Reviewing a nanobody against an Azoarcus rhodanese domain

A lone tryptophan on a surface loop is the most distinctive residue of this site. Greasy phenylalanine and proline neighbors flank it, and arginines and acidic residues crowd the surface around it. The target is a rhodanese domain-containing protein from Azoarcus; rhodanese domains are best known for sulfur transfer. The binder is a nanobody, which meets the site mainly through its three CDR loops. Every structure and every binding outcome here is a model's prediction, not a laboratory finding. Both chains are numbered sequentially from their first residue, not by an antibody scheme.

Target sequence: MDDAIAAVLGRAQGRAREGAYGYCGSLTPAEAWAVMEARPQAKLVDIRAWQECALVGHVPGAFEIEFRRFPDWTPAPEFVAEVSARLARGDLILLLGRTTGRADEAGRVLAGEGFRQVYIVLEGFEGEADAEGRRIVNGWRQAGLPWYQT

Starting binder sequence: EVQLLESGGGLVQPGGSLRLSCAASGRFVSDLDFGWFRQAPGKGREFVATILVDYGKTYYGDSVKGRFTISRDNSKNTAYLQMNSLRAEDTAVYYCAAFYDGGGNYDNEKVYDYWGQGTQVTVSS

Predicted structure:
Amino acid sequence: MDDAIAAVLGRAQGRAREGAYGYCGSLTPAEAWAVMEARPQAKLVDIRAWQECALVGHVPGAFEIEFRRFPDWTPAPEFVAEVSARLARGDLILLLGRTTGRADEAGRVLAGEGFRQVYIVLEGFEGEADAEGRRIVNGWRQAGLPWYQT
Amino acid sequence: EVQLLESGGGLVQPGGSLRLSCAASGRFVSDLDFGWFRQAPGKGREFVATILVDYGKTYYGDSVKGRFTISRDNSKNTAYLQMNSLRAEDTAVYYCAAFYDGGGNYDNEKVYDYWGQGTQVTVSS
């Protein structure tokens, strides 16, 4: 179990080295879930707008902290302050966006603020759309991972 | 870091055509939405067109609708702006811009995080 998670984190770190991310790594949704199951101290931070969480779905136990605000998608000025209020600089943090891009941006921001163990979740909550606009290609939901709608 | 490189600008006669390109490089560029803005001398930036990563949905400014077509080649992470029926008032520096995951406020330049250097388009006799 610990050797398997060490391998998962090692692959995640390898991706960051190859891509020069500026933070620790990237995980597929299945890898992120495996890390969360093996490491109860891991913090999943859902950086989507609150409207996205409310209308598209929530991940149980995630810290919901907006990185960009709907509908203008401008940066939320309090993002770092809200992360700092709820998480420690040494926490193992997994960032989940709609897809990958916002999580990558947020990861660079947090690393620049001294957060030492930041990973992003590749594909995000919704993943890619197919040609008909359906969200059935990849992502957290398509991976069969826990989520709910209210 | 995402970088955007425009090309294809130049001098063209009224009624002519020109095709601009915007190539993205860096990580996760396959997730980008692309936009084009333009700035004529002494004026602010004007929204021209946007193409989303999501099934290629497009939006156009009123002044170019029907004359300009935005497209993308996802294998090259490149957006194109085909400009037909060009007019003198289309003379401007054209800027490629990009952002992630934003479909709703595509005509607001503040949504766009990444900008190219601009390419000059001049329409004159």
């Amino acid at each position: 179990m610990d050797d398997a998670i060490a391998a998962v984190l090692g692959r995640a770190q390898g991706r960051a080295r190859e891509g020069a991310y500026g933070y620790c790594g990237s995980l597929t949704p299945a890898e992120a879930w495996a890390v969360m199951e093996a490491r109860p101290q891991a913090k999943l931070v859902d950086i989507r707008a609150w409207q996205e969480c409310a209308l598209v779905g929530h991940v149980p136990g995630a810290f919901e902290i907006e990185f960009r605000r709907f509908p203008d998608w401008t940066p939320a000025p309090e993002f770092v302050a809200e992360v700092s209020a709820r998480l420690a600089r040494g926490d193992l943090i997994l960032l989940l966006g709609r897809t990958t891009g916002r999580a990558d941006e947020a990861g660079r921001v947090l690393a620049g603020e001294g957060f030492r163990q930041v990973y992003i979740v590749l594909e995000g909550f919704e993943g890619e759309a197919d040609a008909e606009g359906r969200r059935i290609v990849n992502g957290w939901r398509q991976a069969g991972l826990p989520w709910y709608q209210t | 870091e995402v970088q955007l490189l425009e090309s294809g600008g130049g001098l063209v006669q009224p009624g002519g055509s020109l095709r601009l390109s915007c190539a993205a490089s860096g990580r996760f560029v396959s997730d980008l939405d692309f936009g084009w803005f333009r700035q004529a001398p002494g004026k602010g930036r004007e929204f021209v067109a946007t193409i989303l990563v999501d099934y290629g949905k497009t939006y156009y400014g009123d002044s170019v609708k029907g004359r300009f077509t935005i497209s993308r080649d996802n294998s090259k992470n490149t957006a194109y702006l085909q400009m037909n029926s060009l007019r003198a008032e289309d003379t401007a520096v054209y800027y490629c811009a990009a952002f992630y995951d934003g479909g709703g406020n595509y005509d607001n330049e503040k949504v766009y995080d990444y900008w190219g250097q601009g390419t000059q388009v001049t329409v004159s006799s």

In each trial, mutations are made in the parent sequence, meaning the best design so far. The starting binder is the first parent.

Trial 1. The mutation is methionine in place of Phe28, in CDR1 of the binder. Phe28 lies against the target's Tyr21, Thr100, Asp104, Ile120 and Leu122, a largely greasy patch with an acid at its edge. If methionine is placed here, the binder is predicted to bind the target far worse, so the parent sequence is unchanged. The model finds no dependable position for Met28. Methionine is greasy but not aromatic, so the loss of the ring is a likely reason.

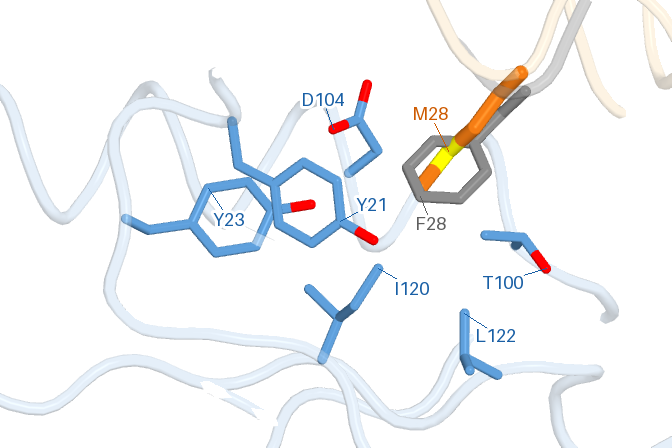
Methionine in place of the binder's Phe28, with the old side chain gray, the new one orange and the target's Tyr21, Tyr23, Thr100, Asp104, Ile120 and Leu122 blue. Here and below, any dashes link polar atoms that lie close in one sampled model; the text counts only contacts that most of the models share.

Trial 2. Two CDR1 mutations come together: aspartate in place of Arg27 and asparagine in place of Asp31. Arg27 forms a salt bridge with the target's Asp104, lies against Tyr21 and hydrogen-bonds through its side chain to the backbone of Ala20 and Tyr21, though it also sits near the like-charged Arg108. Asp31 makes only marginal contact around Thr99 to Gly101. The double variant's predicted binding falls far short of the parent sequence, which is kept. Neither new residue is placed reliably. Aspartate at 27 would bring a negative charge toward Asp104, a plausible source of repulsion, but the pair does not separate the two mutations.

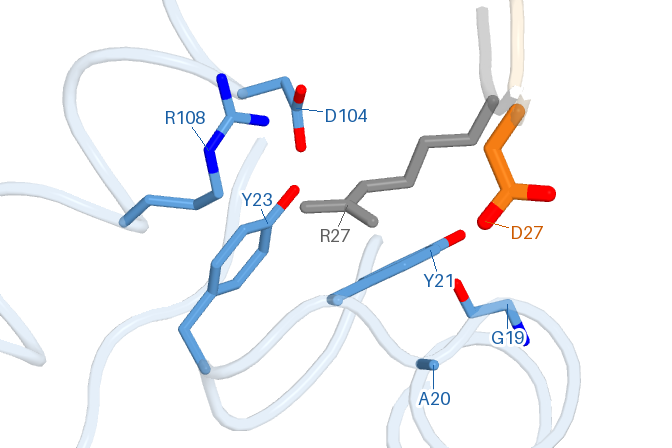
Aspartate in place of the binder's Arg27, laid onto the earlier design's pose, near the target's Gly19, Ala20, Tyr21, Tyr23, Asp104 and Arg108.

Trial 3. The mutation is phenylalanine in place of Gly104, in CDR3. The glycine has no side chain to offer and only grazes the target's Pro71 and Trp73. Entry note: this variant is predicted to bind the target more tightly than the parent sequence, and it becomes the new parent. Phe104 now rests on Phe70 and Pro71, a sensible match of greasy surfaces. Nearby, the backbones of Asp101 and Val111 gain hydrogen bonds to Trp73 and Arg68, and Val111 shifts from Asp72 to Trp73, while Asn105 loses its hydrogen bond to Asp72.

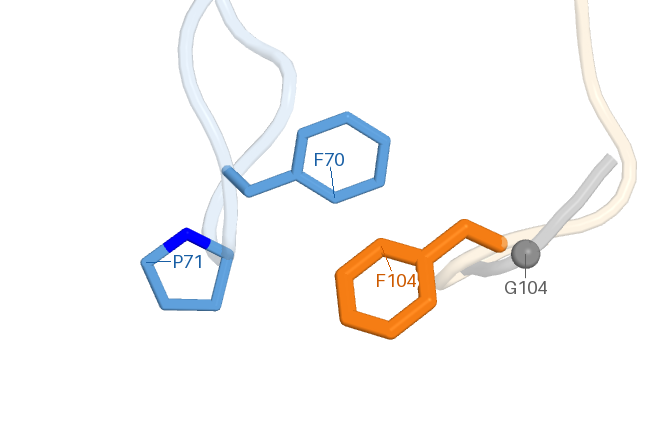
Phenylalanine in place of the binder's Gly104, beside the target's Phe70 and Pro71.

Trial 4. Glutamine replaces Phe28 and tyrosine replaces Val111. Phe28 still fills the patch around the target's Tyr21, Ile120 and Leu122; Val111, in CDR3, touches Trp73 and hydrogen-bonds to Arg68 through its backbone. On this prediction, the two mutations together would make binding much weaker, and the parent sequence stands. Neither new side chain settles into a trustworthy position. Polar glutamine is a poor substitute for an aromatic ring on a greasy patch, but the share owed to Tyr111 is unknown.

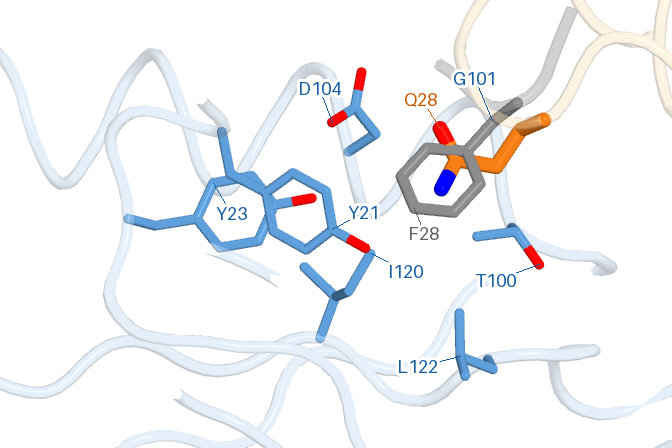
Glutamine in place of the binder's Phe28, near the target's Tyr21, Tyr23, Thr100, Gly101, Asp104, Ile120 and Leu122.

Trial 5. The mutation is serine in place of Phe104, whose ring lies on the target's Phe70 and Pro71. Our calculations indicate that this change disfavors complex formation with the target, and the parent sequence is retained. Ser104 holds no lasting contact. The backbone hydrogen bonds from Asp101 to Trp73 and from Val111 to Arg68 also disappear, while Asp54 and Tyr55 of CDR2 pick up contact with Ala129. A small polar side chain probably cannot replace the greasy contact.

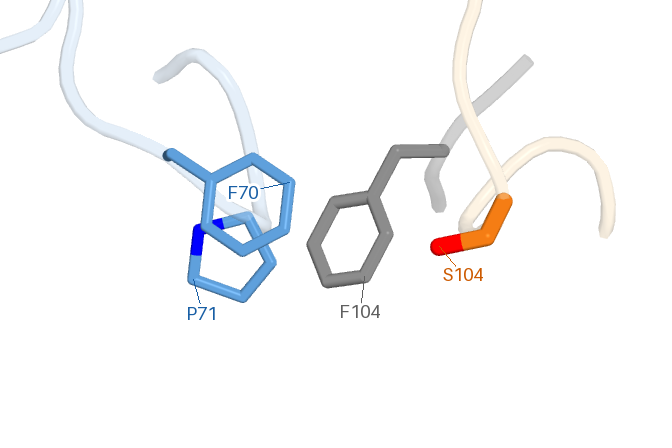
Serine in place of the binder's Phe104, beside the target's Phe70 and Pro71.

Trial 6. The mutation is methionine in place of Arg27, the residue that pairs with the target's Asp104 and hydrogen-bonds to the backbone of Ala20 and Tyr21. Following this change, the target is expected to be bound worse than by the parent sequence, which carries on. Met27 leans on Gly19 and Tyr21, so some contact survives, but an uncharged side chain cannot form the salt bridge. That loss is the likely reason. The CDR3 backbone hydrogen bonds to Trp73 and Arg68 are lost as well.

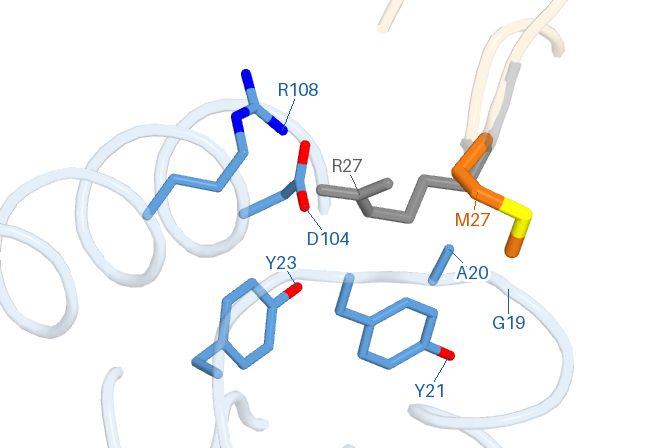
Methionine in place of the binder's Arg27, near the target's Gly19, Ala20, Tyr21, Tyr23, Asp104 and Arg108.

Trial 7. Glycine replaces both Phe104 and Asn105, neighbors in CDR3. Phe104 covers the target's Phe70 and Pro71; Asn105 only skims Pro71 and Asp72. If both become glycine, the binder is predicted to bind the target about equally well, and the parent sequence is not replaced. The two glycines make only glancing contact with Pro71, Asp72 and, at 104, Trp73. The contacts do not explain why so little is lost, and the result tempers confidence in the value of Phe104.

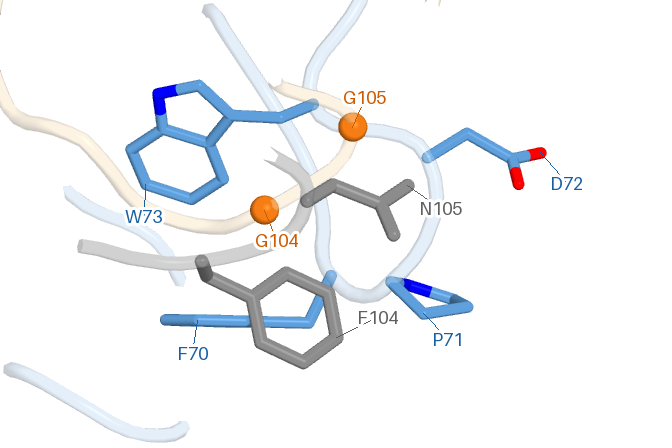
Glycine in place of the binder's Phe104 and Asn105, near the target's Phe70, Pro71, Asp72 and Trp73.

Trial 8. The mutation is lysine in place of Phe28, the ring set among the target's Tyr21, Thr100, Asp104, Ile120 and Leu122. The variant's predicted binding is far below that of the parent sequence, which remains in place. Lys28 has no reliable position in the model. Asp104 could in principle attract a positive charge, but lysine brings no aromatic ring to the greasy part of the patch, which probably matters more.

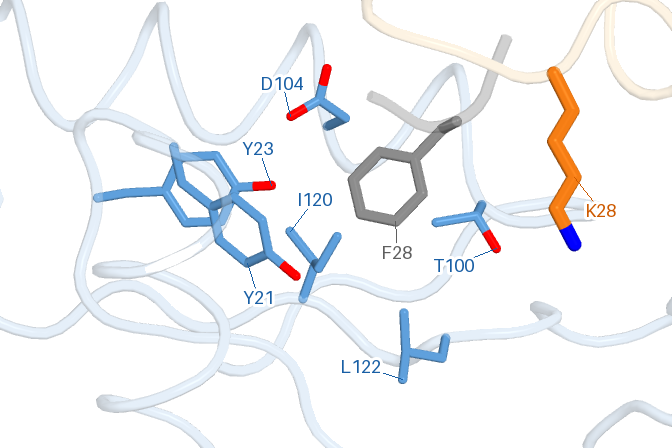
Lysine in place of the binder's Phe28, laid onto the earlier design's pose, near the target's Tyr21, Tyr23, Thr100, Asp104, Ile120 and Leu122.

Trial 9. The mutation is tyrosine in place of Arg27, again removing the partner of the target's Asp104. Entry note: this variant is predicted to bind the target far less tightly than the parent sequence, which is kept. Tyr27 does find contacts, lying against Glu18, Gly19 and Tyr21 and hydrogen-bonding through its side chain to the backbone of Glu18. It has no positive charge for Asp104, however, and this is the likeliest cost. Val111 also loses its contact with Trp73.

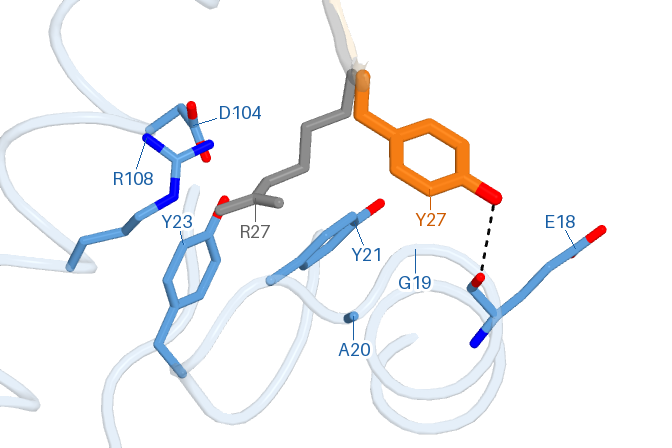
Tyrosine in place of the binder's Arg27, near the target's Glu18, Gly19, Ala20, Tyr21, Tyr23, Asp104 and Arg108.

Trial 10. The mutation is isoleucine in place of Asp113, in CDR3. Asp113 forms a salt bridge with the target's Arg68 but lies close to Glu105, which carries the same charge. On this prediction, the change would make binding no different, and the parent sequence is not replaced. Ile113 rests against both Arg68 and Glu105. Giving up the salt bridge while also removing the like-charge clash may roughly balance out.

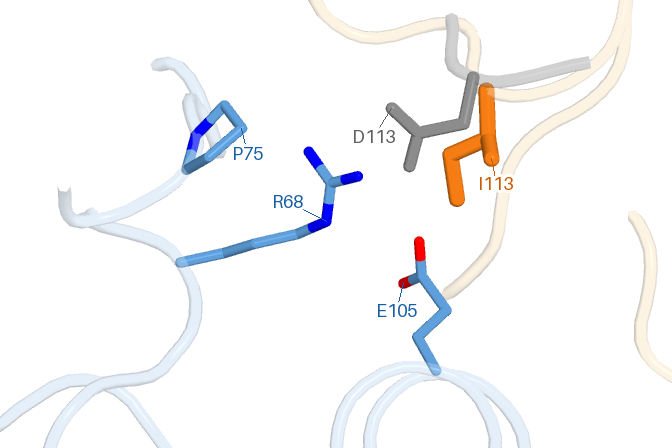
Isoleucine in place of the binder's Asp113, near the target's Arg68, Pro75 and Glu105.

Trial 11. The mutation is tyrosine in place of Gly103, in CDR3, where the glycine makes no lasting contact with the target. Our calculations indicate that this change favors complex formation with the target, and the variant becomes the new parent. Tyr103 hydrogen-bonds to Glu52 and Arg98 and lies against both of them as well as Phe70 and Trp73. Tyrosine suits a mixed surface like this one, since it offers both an aromatic ring and a polar hydroxyl.

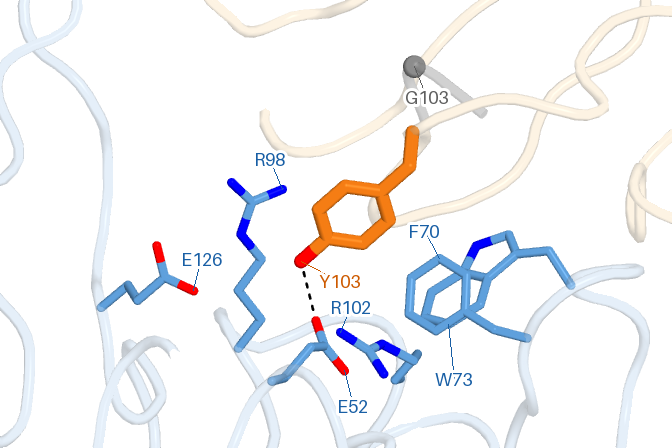
Tyrosine in place of the binder's Gly103, near the target's Glu52, Phe70, Trp73, Arg98, Arg102 and Glu126.

Trial 12. Leucine replaces Phe28 and asparagine replaces Asp54. Phe28 occupies its usual patch by the target's Tyr21, Ile120 and Leu122; Asp54, in CDR2, forms salt bridges with Arg98 and Arg135. Following these mutations, the target is expected to be bound far worse than by the parent sequence, which is retained. Neither replacement is placed with any certainty. Leucine is greasy but has no ring, a plausible weakness, though the effect of Asn54 cannot be separated from it.

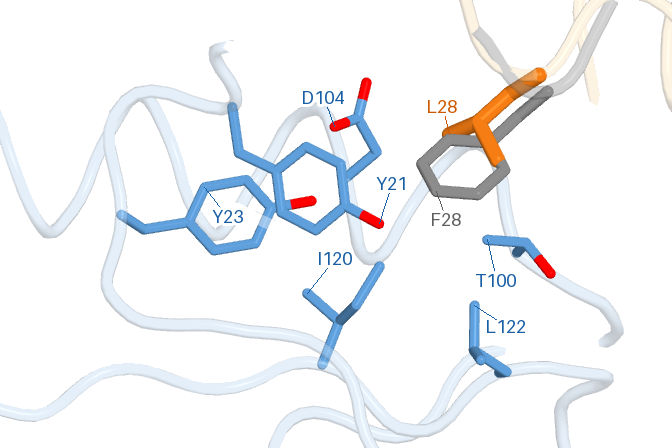
Leucine in place of the binder's Phe28, near the target's Tyr21, Tyr23, Thr100, Asp104, Ile120 and Leu122.

Trial 13. Asparagine replaces Tyr100 and histidine replaces Tyr114, both in CDR3. Tyr100 lies on the target's Gly101 and Glu105, and Tyr114 hydrogen-bonds to Glu105 and Arg108. If both tyrosines are replaced, the binder is predicted to bind the target far worse, so the parent sequence stays. Asn100 keeps only Gly101, and His114 has no lasting contact. The shared loss of contact with Glu105 is a likely reason, though the blame cannot be divided between the two.

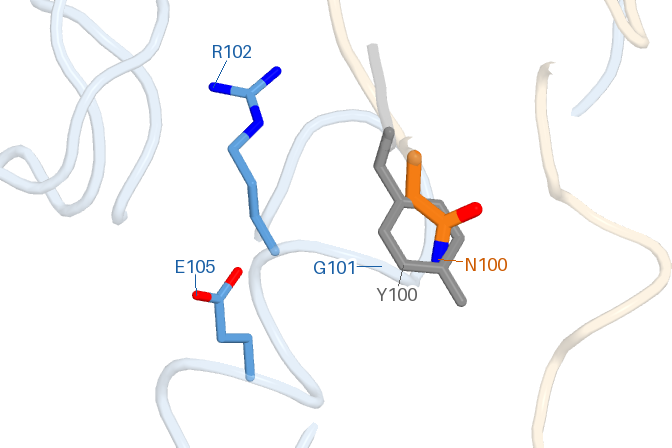
Asparagine in place of the binder's Tyr100, near the target's Gly101, Arg102 and Glu105.

Trial 14. Threonine replaces both Asp54 and Asp113. Asp54 forms salt bridges with the target's Arg98 and Arg135; Asp113 forms one with Arg68 while sitting near the like-charged Glu105. The double variant's predicted binding outperforms the parent sequence, and it becomes the new parent. Thr54 hydrogen-bonds to Arg135 and Thr113 to Arg68, so each position keeps a polar link to an arginine. Removing the negative charge near Glu105 may help, but neither mutation can claim the gain alone.

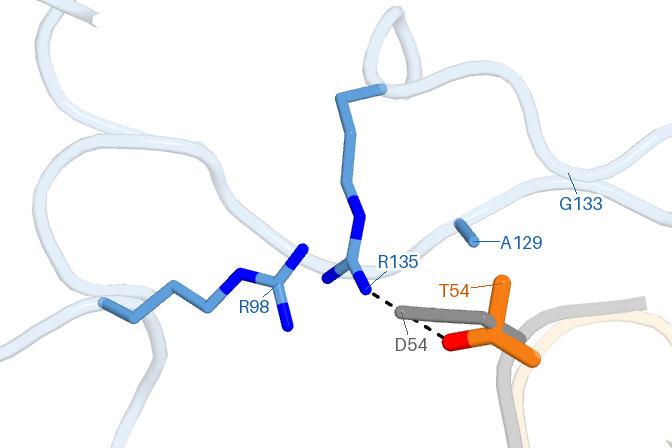
Threonine in place of the binder's Asp54, near the target's Arg98, Ala129, Gly133 and Arg135.

Trial 15. The mutation is methionine in place of Phe104, which in this parent rests on the target's Phe70. Entry note: this variant is predicted to bind the target about as tightly as the parent sequence, which is kept. Met104 touches Phe70 and Pro71, and Thr113 gains contact with Glu105. One greasy side chain replaces another, which probably explains the small effect.

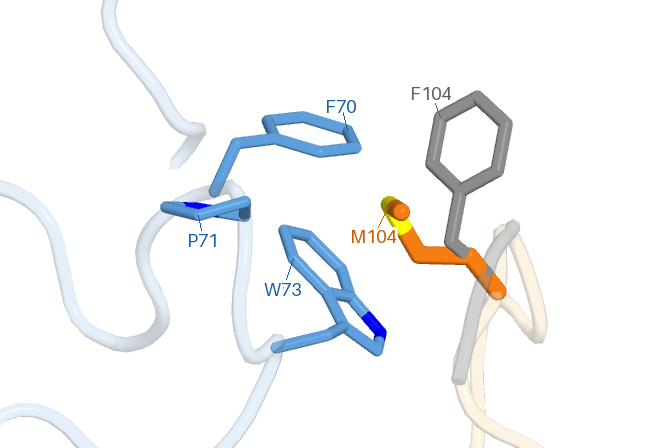
Methionine in place of the binder's Phe104, near the target's Phe70, Pro71 and Trp73.

Trial 16. The mutation is alanine in place of Tyr100, which covers the target's Gly101 and Glu105. On this prediction, the change would make binding weaker, and the parent sequence is unchanged. Ala100 still meets Gly101 but no longer reaches Glu105, and Tyr114 loses its contacts with Glu105 too. Thr113 gains a hydrogen bond to Glu105, evidently without making up the difference. The loss of tyrosine's larger surface is the likely reason.

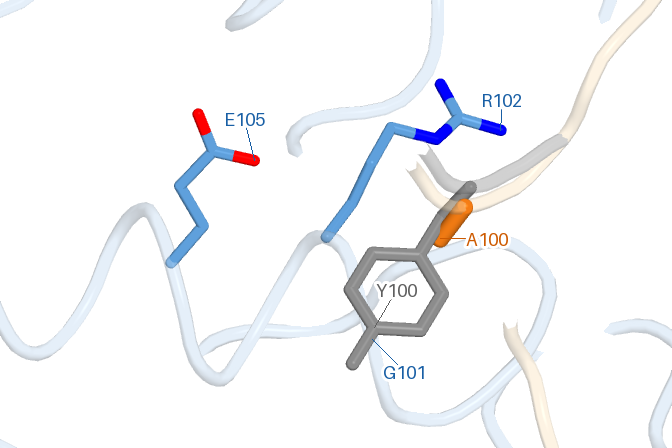
Alanine in place of the binder's Tyr100, near the target's Gly101, Arg102 and Glu105.

The best design overall is the parent set in Trial 14. It differs from the starting binder by Thr54, Tyr103, Phe104 and Thr113, and is predicted to bind far better than that start.

Final binder sequence: EVQLLESGGGLVQPGGSLRLSCAASGRFVSDLDFGWFRQAPGKGREFVATILVTYGKTYYGDSVKGRFTISRDNSKNTAYLQMNSLRAEDTAVYYCAAFYDGYFNYDNEKVYTYWGQGTQVTVSS

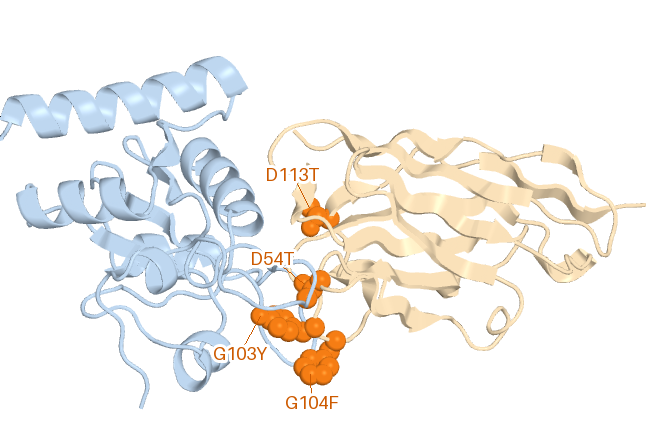
The whole final complex, with the target pale blue, the binder pale orange and the side chains that differ from the start shown as orange spheres.

What this target wants from a binder, as far as the predictions show, begins with CDR1. They favor phenylalanine at position 28, against the target's Tyr21, Ile120 and Leu122; every replacement tried, whether greasy, polar or charged, is predicted to be far worse, though two of them came with a second mutation. They also favor arginine at 27, where a positive charge meets Asp104. Avoid an acid or a neutral side chain there, even one that finds other contacts.

In CDR3, the predictions favor tyrosine at 103, where it reaches Glu52, Phe70, Trp73 and Arg98, and tyrosine at 100, against Gly101 and Glu105. Tyr114 also appears useful beside Glu105, but it was never changed alone. Position 104 suits a greasy side chain such as phenylalanine or methionine over Phe70, and serine is best avoided. That preference is a soft one, because glycine at both 104 and 105 is predicted to do about as well as the parent of that trial.

Positions 54 and 113 face arginines, yet the predictions do not demand an acid at either. Threonine at both is favored as a pair, with the credit unresolved, and isoleucine at 113 alone changes little. Asp101 of the binder, which pairs with the target's Arg98 and Arg102 in the final model, was never varied, so keeping it is a cautious choice and not a tested one.